Researcher: The target is the Rhodanese domain-containing protein.
Target sequence: MDNYIRSLDMKAIVSAKVEADSFIEMYNKGEAILLDVRYGFEHKVWGLPFTCNIPLNELPDRLGELPNDKIIVCACPESCRSNIAKQYLSLKGFNAKILTCGMLTLMERLKGGKAKDLHLEA
Starting binder sequence: GRELRRRARRLERGFRELARRARDFDEDDEDARKLAEMAEALRRVAREVREEVDSDPEDREAREGVRALRDNLAAFTMLFPMLRAARQ

In silico complex, binder last:
């Protein structure tokens, strides 16, 4: 926490965002997970099976479900809820980032045969 | 140019108020201390971005900084009710 605050500058607030390609690389190395902060009803309609879904309003009560040794890349369809989650998790001591342009951009990146670029656990 | 300068100044004012609110967040726990520290750090970043915009409003990093500040201000404002709800 102290190092995060001491190094906080203009570049740091811009670099808190993670592009889809960067997320895929980190995920494949076991360095990151994707946290989907949409409501449960949204997740029931559609979701990415490799993600962890914890609605933003439940996040304070469910921190124990998150790994402490990985980057938590927060996501929603676009950006608003994920930025709130990122700020909250950072305050709680997690290494949190935001998926740039949200889950929809990640889905577009992983269409068709490109889905194989993400290495799921068997 | 002039519009980006206005936005940067408005954002700086917003973070000044946010830092004031964080100092007045009446909690004696670690979360309240961290909230105040984060708010003060973000206020310093907002000043840095405003100064860069005043110096060179065409700078790409300055433009990106303004957009990031806007998103951070909205998100940080939501931390107050989230921290209160978590304590109940």
């Amino acid at each position: 926490m102290d190092n995060y605050i001491r190094s906080l500058d203009m570049k740091a607030i811009v670099s808190a965002k993670v592009e889809a390609d960067s997320f895929i690389e980190m995920y494949n190395k076991g360095e990151a997970i994707l946290l989907d902060v949409r409501y449960g009803f949204e997740h029931k309609v559609w979701g990415l099976p490799f993600t962890c879904n914890i609605p933003l309003n439940e996040l304070p009560d469910r921190l124990g479900e998150l790994p402490n040794d990985k980057i938590i890349v927060c996501a929603c369809p676009e950006s608003c809820r994920s930025n709130i989650a990122k700020q909250y998790l950072s305050l709680k001591g997690f290494n949190a980032k935001i998926l740039t342009c949200g889950m929809l951009t990640l889905m577009e990146r992983l269409k068709g045969g490109k889905a194989k670029d993400l290495h799921l656990e068997a | 140019g002039r519009e980006l300068r206005r936005r940067a100044r408005r954002l700086e004012r917003g973070f000044r108020e946010l830092a004031r609110r964080a100092r007045d967040f009446d909690e004696d726990d670690e979360d309240a201390r961290k909230l105040a520290e984060m708010a003060e750090a973000l206020r310093r970043v907002a000043r840095e971005v405003r100064e860069e915009v005043d110096s060179d409003p065409e700078d790409r990093e300055a433009r990106e900084g303004v957009r990031a500040l806007r998103d951070n201000l909205a998100a940080f404002t939501m931390l107050f009710p989230m921290l209160r709800a978590a304590r109940q």
Every structure and every effect on binding discussed here is computed, not measured.

Evaluate the effect of a double mutant, Leu35 to Phe with Met82 to Val, on the affinity of the binder for the target. Leu35, on the binder's second helix, touches the target's Leu91. Met82, on the third helix, reaches the target's Leu56, Pro60 and Tyr88.

Modeller: Affinity decreases, by prediction, so the starting design stays the current lead. The mutant's modelled pose is too uncertain to read contacts from. Valine is shorter than methionine and may not fill the space by Pro60 and Tyr88, but the two substitutions come together and neither can be blamed alone.

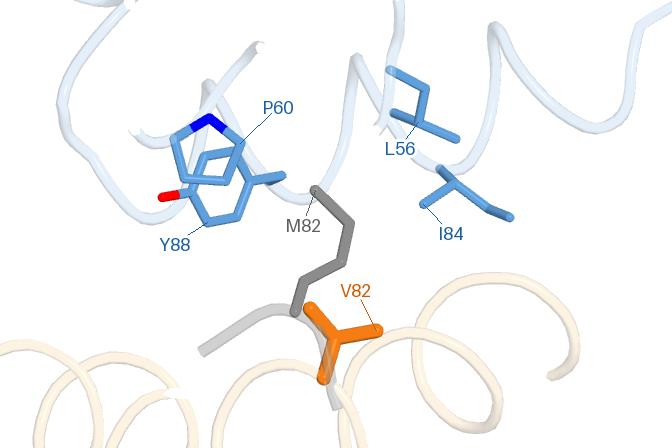
Met82 to Val, with the old side chain in gray, the new one in orange and the target's Leu56, Pro60, Ile84 and Tyr88 in blue. Dashes in these pictures mark polar contacts in a single prediction; the discussion ignores those that don't recur across predictions.

Researcher: Hey, Glu61 to Tyr: good idea or bad idea for binding? Glu61 sits on the third helix and makes only slight contact with the target's Met10 and Lys11.

Modeller: Good idea; predicted affinity rises, and this mutant becomes the current lead. Tyr61 now lies against the target's Met10 and Val14, and its side chain hydrogen-bonds to the backbone of Lys11. A likely reason is that an aromatic ring offers these nonpolar side chains more surface than a short acid does, while its hydroxyl can still bond.

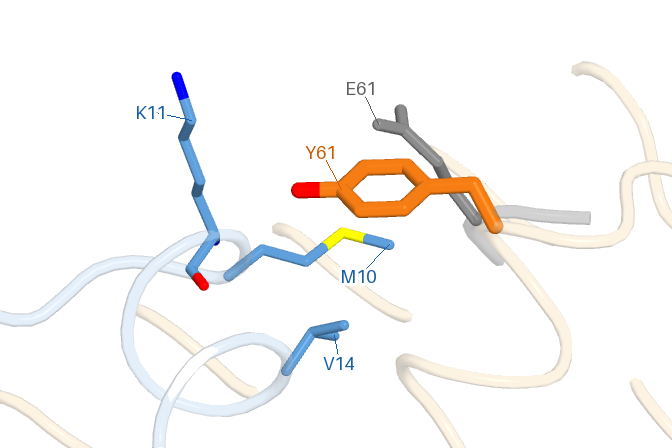
Glu61 to Tyr, beside the target's Met10, Lys11 and Val14.

Researcher: I'd welcome your opinion on whether Ala68 to Asn pushes the affinity of the binder up or down. Ala68, on the third helix, rests on the target's Ile13 and Val14.

Modeller: Down, according to the predictions, and the Tyr61 design remains the current lead. Asn68 keeps Ile13 but loses Val14, and elsewhere the binder's Glu37 lets go of the target's Ile5. Probably a polar side chain gains too little here to pay for sitting among nonpolar neighbours.

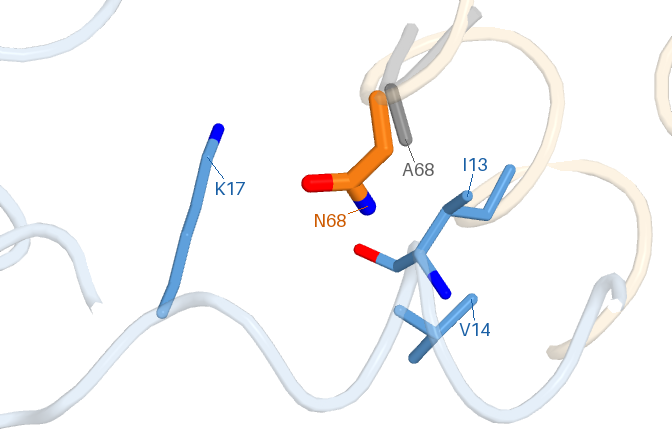
Ala68 to Asn, with the target's Ile13, Val14 and Lys17.

Researcher: Rate Gly65 to Val as a modification to the binder's binding. Gly65 is also on the third helix, and only grazes the target's Met10, Ile13 and Val14.

Modeller: Harmful, most likely, so the current lead is unchanged. Val65 does gain a firm contact with Met10, as does the binder's Val45. In exchange, Leu35 loses Leu91, and both Leu42 and Val45 lose the target's Leu8. The added bulk may shift the binder slightly, costing more than the new contacts return.

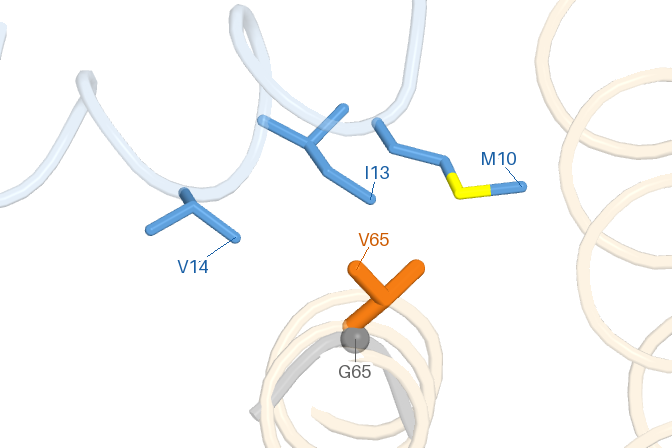
Gly65 to Val, facing the target's Met10, Ile13 and Val14.

Researcher: How does a mutant with both Ala75 to Leu and Ala86 to Arg stack up against the current lead on binding? Ala75, on the third helix, nestles against the target's Asn83, Ile84 and Gln87. Ala86, near the end of that helix, lightly meets Pro60.

Modeller: Far behind it, by prediction, and the lead stays. No trustworthy pose emerges, so the new contacts can't be described. Both substitutions swap a small side chain for a much larger one, and crowding is a plausible cause, though the pair doesn't show which one matters.

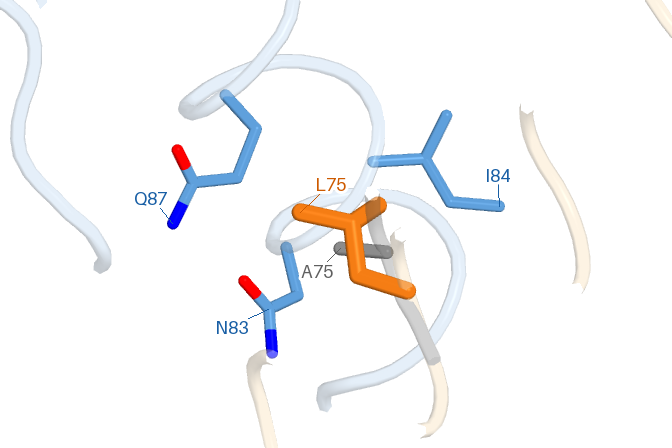
Ala75 to Leu, next to the target's Asn83, Ile84 and Gln87.

Researcher: If the binder carried Phe76 to Leu, would its binding to the target get stronger? Phe76, on the third helix, has only a marginal contact with the target's Gln87.

Modeller: No, binding is expected to stay about the same, and the lead isn't replaced. Leu76 touches Gln87 more fully, and Val45 gains Met10 while losing Leu8 and Ile13. Leu35 also loses Leu91. Both side chains are large and nonpolar, which may be why so little changes overall.

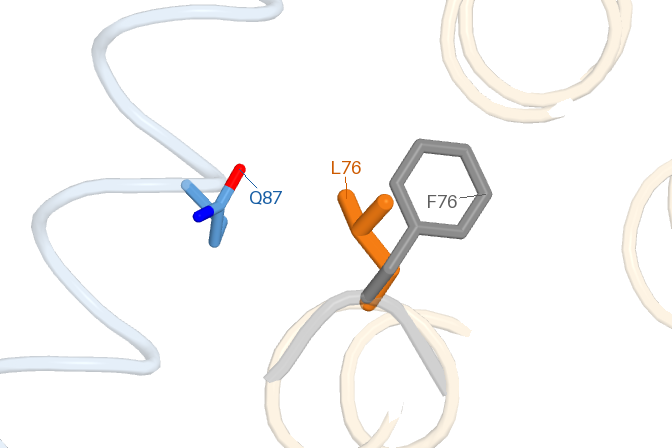
Phe76 to Leu, close to the target's Gln87.

Researcher: Evaluate the effect of Lys34 to Trp together with Ala41 to Glu on the affinity of the binder for the target. Both positions are on the second helix: Lys34 touches the target's Met1 and Leu91, and Ala41 touches Leu8.

Modeller: Affinity decreases sharply in the predictions, and the current lead holds. The modelled pose is unreliable. This mutant loses a positive charge at 34 and puts a negative one beside nonpolar Leu8; either could hurt, and the pair can't separate them.

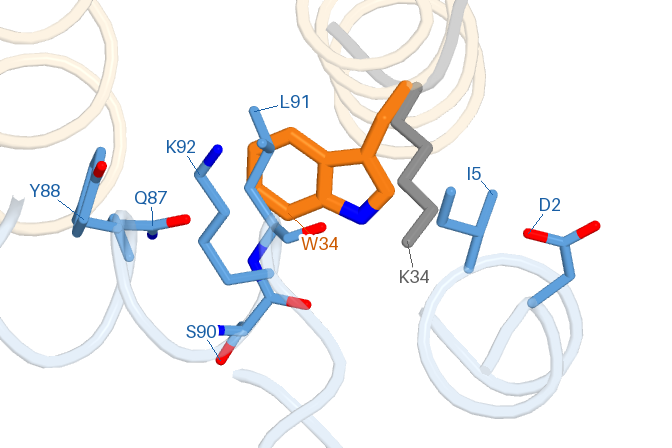
Lys34 to Trp, laid onto the earlier design's pose, with the target's Asp2, Ile5, Gln87, Tyr88, Ser90, Leu91 and Lys92.

Researcher: Hey, Lys34 to Ala, on its own this time: good idea or bad idea for binding? The lysine being replaced still spans the target's Met1 and Leu91.

Modeller: Bad idea; predicted binding drops, though less drastically than with the previous pair. The lead is kept. Ala34 still meets Met1 but not Leu91, and the binder's Asp31 and Leu83 lose Leu91 too, while Ala41 loses Leu8. Alanine is probably just too short to cover what lysine's long chain covers.

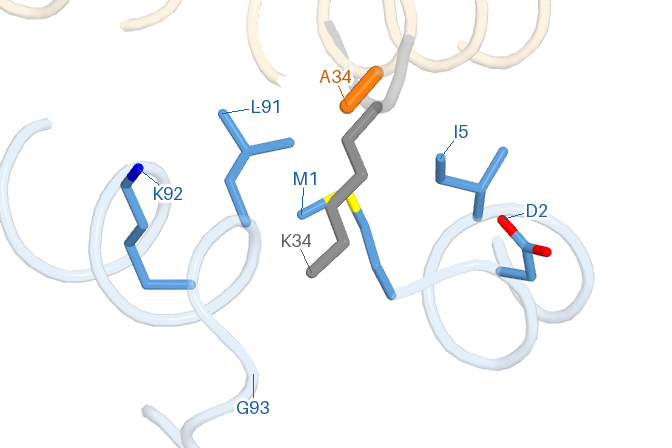
Lys34 to Ala, among the target's Met1, Asp2, Ile5, Leu91, Lys92 and Gly93.

Researcher: I'd welcome your opinion on whether Leu79 to Ala pushes the affinity of the binder up or down. Leu79 is on the third helix, against the target's Gln87 and Tyr88.

Modeller: Down, the predictions say, and the lead stands. Ala79 has only a faint contact with Ile84. Met38 picks up Tyr4 and Leu8 but gives up Ile5, Ala75 gains Cys80, and Asp31 and Leu35 both lose Leu91. The smaller side chain likely leaves Gln87 and Tyr88 uncovered.

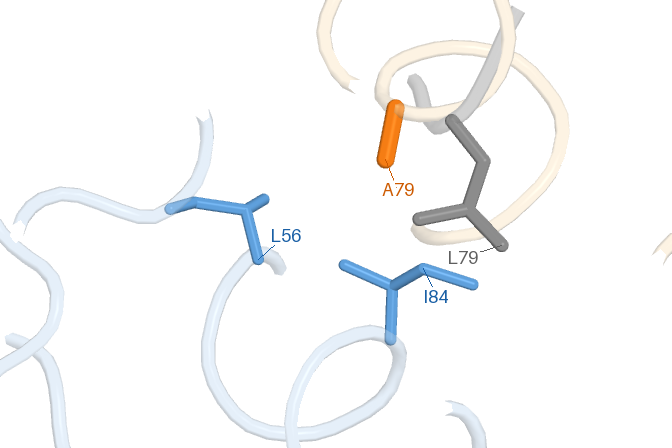
Leu79 to Ala, the old binder laid onto the new pose, with the target's Leu56 and Ile84.

Researcher: Rate Lys34 to Met as a modification to the binder's binding. This substitution gives up lysine's charge but keeps a long, flexible side chain where Met1 and Leu91 are touched.

Modeller: Harmful, most likely, so Lys34 stays in the current lead. Met34 loses both of those contacts and only skims the target's Lys92. Met38 gains Leu8 and Leu79 gains Ile84, but Asp31 and Leu35 lose Leu91, and Glu37 loses Ile5. Length alone doesn't seem to replace lysine; its charge may matter as well.

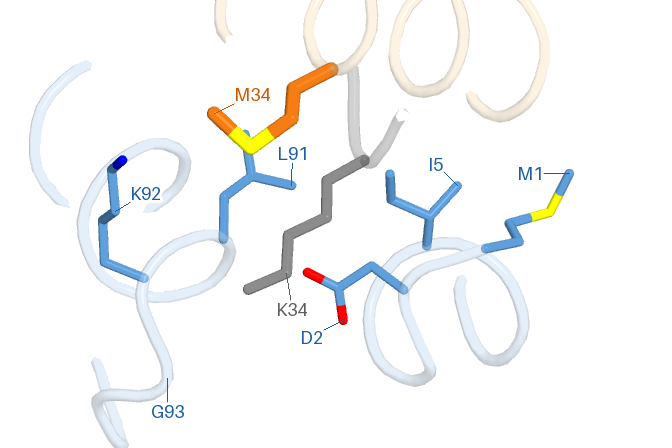
Lys34 to Met, near the target's Met1, Asp2, Ile5, Leu91, Lys92 and Gly93.

Researcher: How does the Ala75 to Glu mutant stack up against the current lead on binding? Ala75 is the small residue touching the target's Asn83, Ile84 and Gln87.

Modeller: Far behind it, by prediction, and the lead is unchanged. Again there is no dependable pose. Here the substitution stands alone, so the loss belongs to position 75: a longer, charged side chain probably doesn't fit where alanine sits.

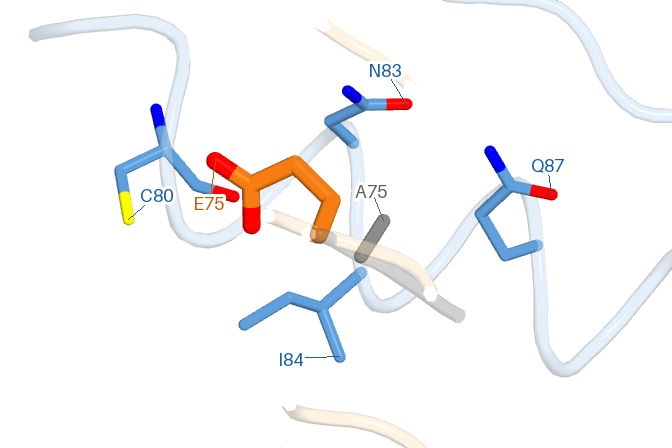
Ala75 to Glu, with the target's Cys80, Asn83, Ile84 and Gln87.

Researcher: If the binder carried Glu48 to Gln and Met78 to Phe, would its binding to the target get stronger? Glu48, on the second helix, touches Met10 and hydrogen-bonds to its backbone. Met78, on the third, touches Ile84.

Modeller: No, it is predicted to weaken instead, and the lead remains. Oddly, Gln48 keeps both the contact and the hydrogen bond, and Phe78 keeps Ile84. The one listed loss is Glu37's contact with Ile5. The contacts don't really explain the result, and the two substitutions can't be told apart.

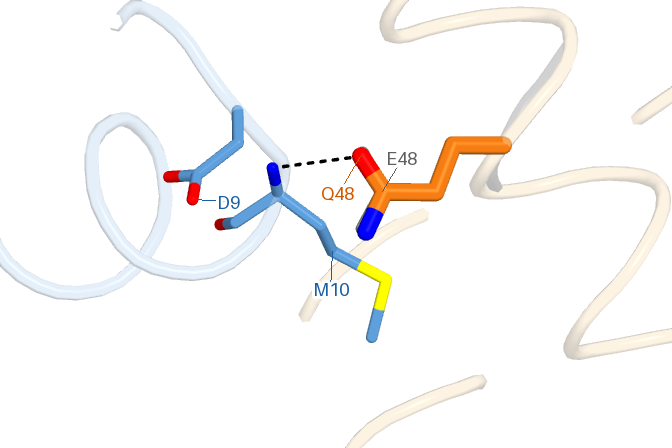
Glu48 to Gln, by the target's Asp9 and Met10.

Researcher: Evaluate the effect of Leu35 to Glu plus Tyr61 to Arg on the affinity of the binder for the target. Leu35 touches Leu91; Tyr61 covers Met10 and Val14 and bonds to the backbone of Lys11.

Modeller: Affinity decreases by a wide margin in the predictions, and Tyr61 stays in the lead. The pose can't be trusted. One plausible cause is charge: Glu35 would face nonpolar Leu91, and Arg61 would sit near the target's positive Lys11. Their shares of the loss remain unknown.

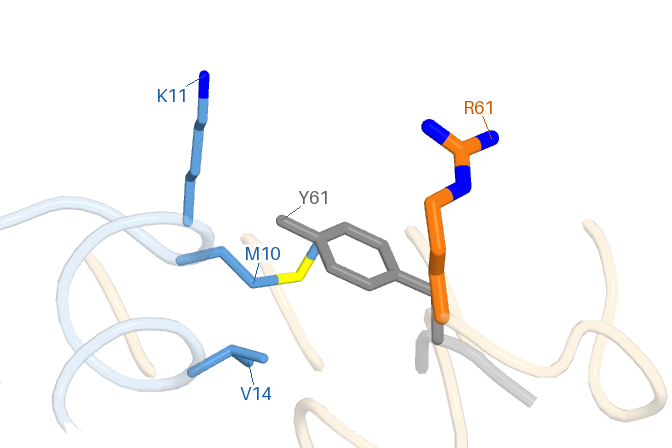
Tyr61 to Arg, with the target's Met10, Lys11 and Val14.

Researcher: Hey, Glu52 to Leu with Leu79 to Lys: good idea or bad idea for binding? Glu52, on the second helix, touches Met10, and Leu79 touches Gln87 and Tyr88.

Modeller: Bad idea; predicted binding drops heavily, and the lead is kept. There is no reliable pose to inspect. Lysine at 79 places a charge where a nonpolar side chain had been, which may be costly, but Leu52 could contribute too.

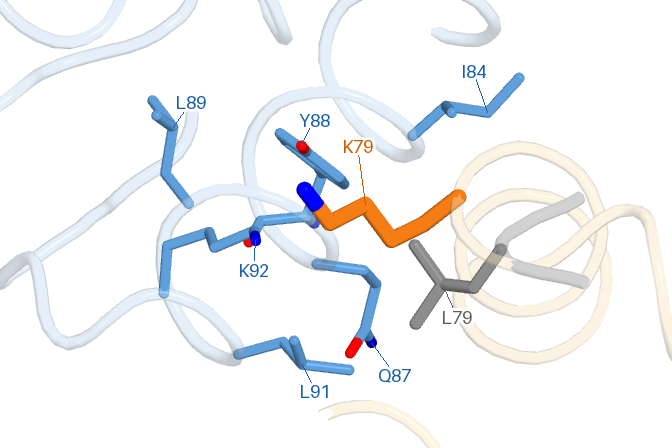
Leu79 to Lys, laid onto the earlier design's pose, with the target's Ile84, Gln87, Tyr88, Leu89, Leu91 and Lys92.

Researcher: I'd welcome your opinion on whether Val49 to Ile pushes the affinity of the binder up or down. Val49 is on the second helix, against the target's Met10, and isoleucine is only slightly larger.

Modeller: Down, and by a lot, if the predictions hold. The lead doesn't change. With no firm pose, the contacts can't show why so mild a substitution costs so much; tight space around Met10 is one possibility.

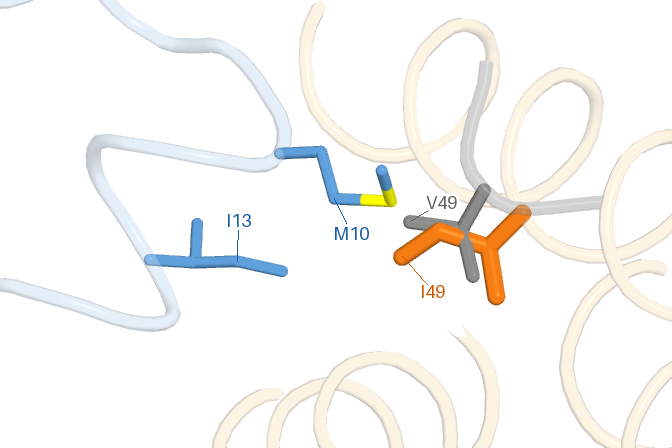
Val49 to Ile, alongside the target's Met10 and Ile13.

Researcher: Rate Leu35 to Ile combined with Glu37 to Asn as a modification to the binder's binding. Leu35 touches Leu91. Glu37, also on the second helix, touches Ile5 but lies near the target's Asp2, which carries the same negative charge.

Modeller: Harmful, most likely, and severely so; the current lead survives. Removing Glu37's charge should ease the repulsion from Asp2, yet that relief evidently doesn't rescue this pair. The pose is too uncertain to say more, or to assign the loss to either substitution.

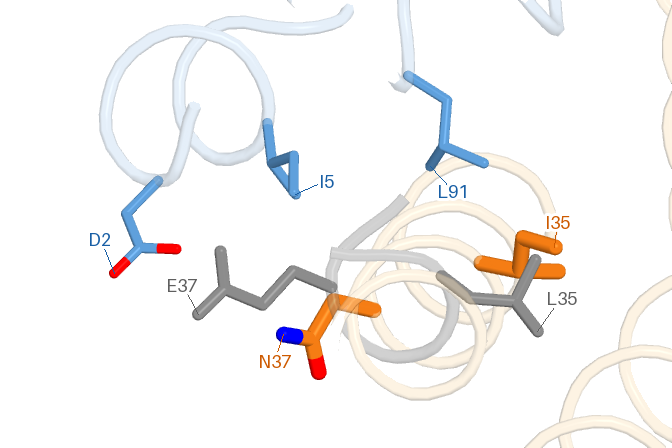
Leu35 to Ile and Glu37 to Asn, near the target's Asp2, Ile5 and Leu91.

Researcher: How does the Asp31 to Trp mutant stack up against the current lead on binding? Asp31, early in the second helix, touches Leu91 and forms a salt bridge with the target's Lys92.

Modeller: Behind it, by prediction, so Asp31 stays. Trp31 has just a weak contact with Leu91, and the binder's Leu35 and Leu83 lose that residue as well. Met38 gains Tyr4 and Leu8. The likely reason is the lost salt bridge, since tryptophan has no charge to offer Lys92.

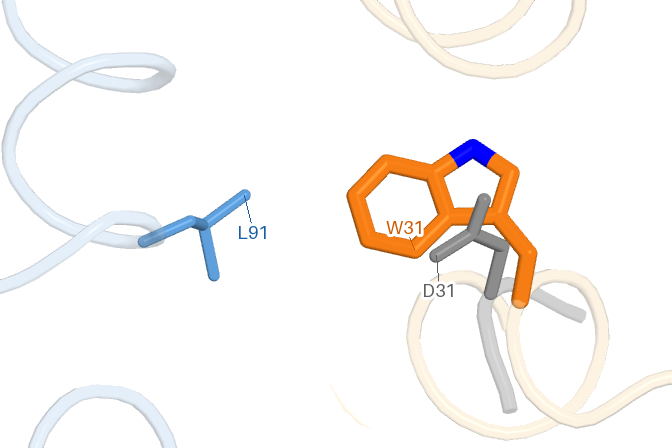
Asp31 to Trp, the old binder laid onto the new pose, with the target's Leu91.

Researcher: If the binder carried Gly65 to Val and Ala68 to Asn together, would its binding to the target get stronger? We have seen each alone. In the lead, Gly65 only grazes Met10, Ile13 and Val14, and Ala68 rests on Ile13 and Val14.

Modeller: Yes, it is predicted to get stronger, and this double mutant becomes the current lead, keeping Tyr61. Val65 touches Met10, and Asn68 touches Ile13 and Lys17 and hydrogen-bonds to Lys17. Val45 trades Ile13 for Met10, and Glu48 loses both its contact and its hydrogen bond with Met10. Asn68 shows no Lys17 bond when introduced alone, so the benefit seems to belong to the pair.

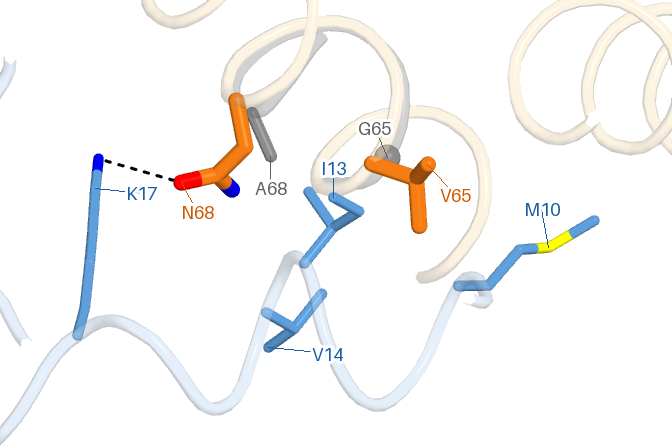
Gly65 to Val and Ala68 to Asn, with the target's Met10, Ile13, Val14 and Lys17.

Researcher: Evaluate the effect of Leu42 to Asn on the affinity of the binder for the target. Leu42, on the second helix, touches the target's Leu8 and Ile13, so this puts a polar side chain in place of a nonpolar one.

Modeller: Affinity increases, by prediction, and this mutant takes over as the current lead. Asn42 hydrogen-bonds to the target's Tyr4. Ala41 gains Tyr4 as well, and the side chains of Arg44 and Asn68 now bond to the backbones of Ile5 and Ile13. Glu37 is no longer crowded against Asp2, though Met38 loses Ile5. The new hydrogen bonds probably outweigh the lost nonpolar contact.

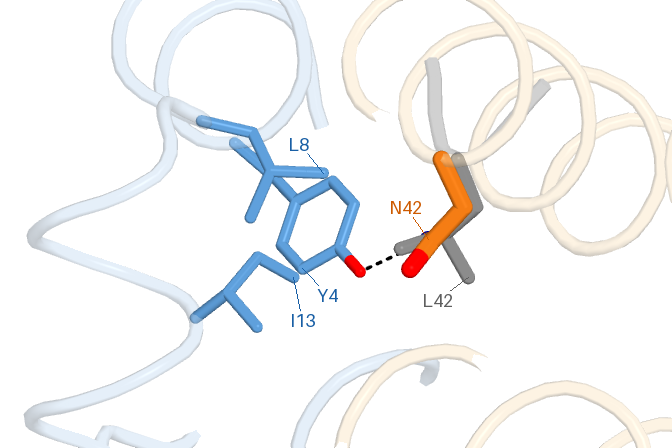
Leu42 to Asn, with the target's Tyr4, Leu8 and Ile13.

Researcher: Which design is best overall, then?

Modeller: That last one, which carries Glu61 to Tyr, Gly65 to Val, Ala68 to Asn and Leu42 to Asn. It is predicted to bind far better than the starting design.
Final binder sequence: GRELRRRARRLERGFRELARRARDFDEDDEDARKLAEMAEANRRVAREVREEVDSDPEDRYAREVVRNLRDNLAAFTMLFPMLRAARQ

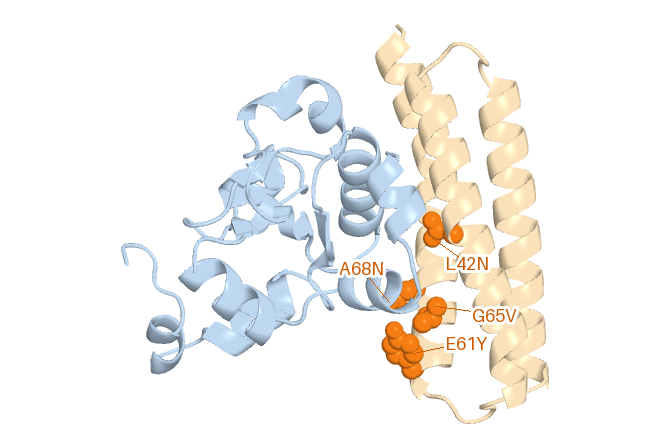
The whole final complex, with the target in pale blue, the binder in pale orange and the side chains that differ from the start shown as orange spheres.

Researcher: What does this target want from a binder?

Modeller: The predictions favor two helices with a different chemistry for each patch. By the target's Leu91 and Lys92, they favor an acid at 31 for the salt bridge and lysine at 34, where alanine and methionine both fall short. Leu35 is best left alone, though every change there comes with a second substitution.

Around Tyr4 and Leu8, a small residue at 41 and a polar asparagine at 42 suit the surface. By Met10 and Val14, the predictions favor tyrosine at 61 and valine at 49, where even isoleucine costs a lot. Valine at 65 and asparagine at 68 help only as a pair. Asp71 adds a salt bridge to Lys17.

Along Asn83, Ile84, Gln87 and Tyr88, position 75 needs to stay small and uncharged, while 79 wants a large nonpolar side chain. Met82 also looks worth keeping, with less certainty, and 76 accepts either phenylalanine or leucine.

What to avoid is bulk or charge at 75, trimming at 79, and loss of the charged residues at 31 and 34. It also pays to retest substitutions together, because two that look harmful singly can be predicted to help as a pair.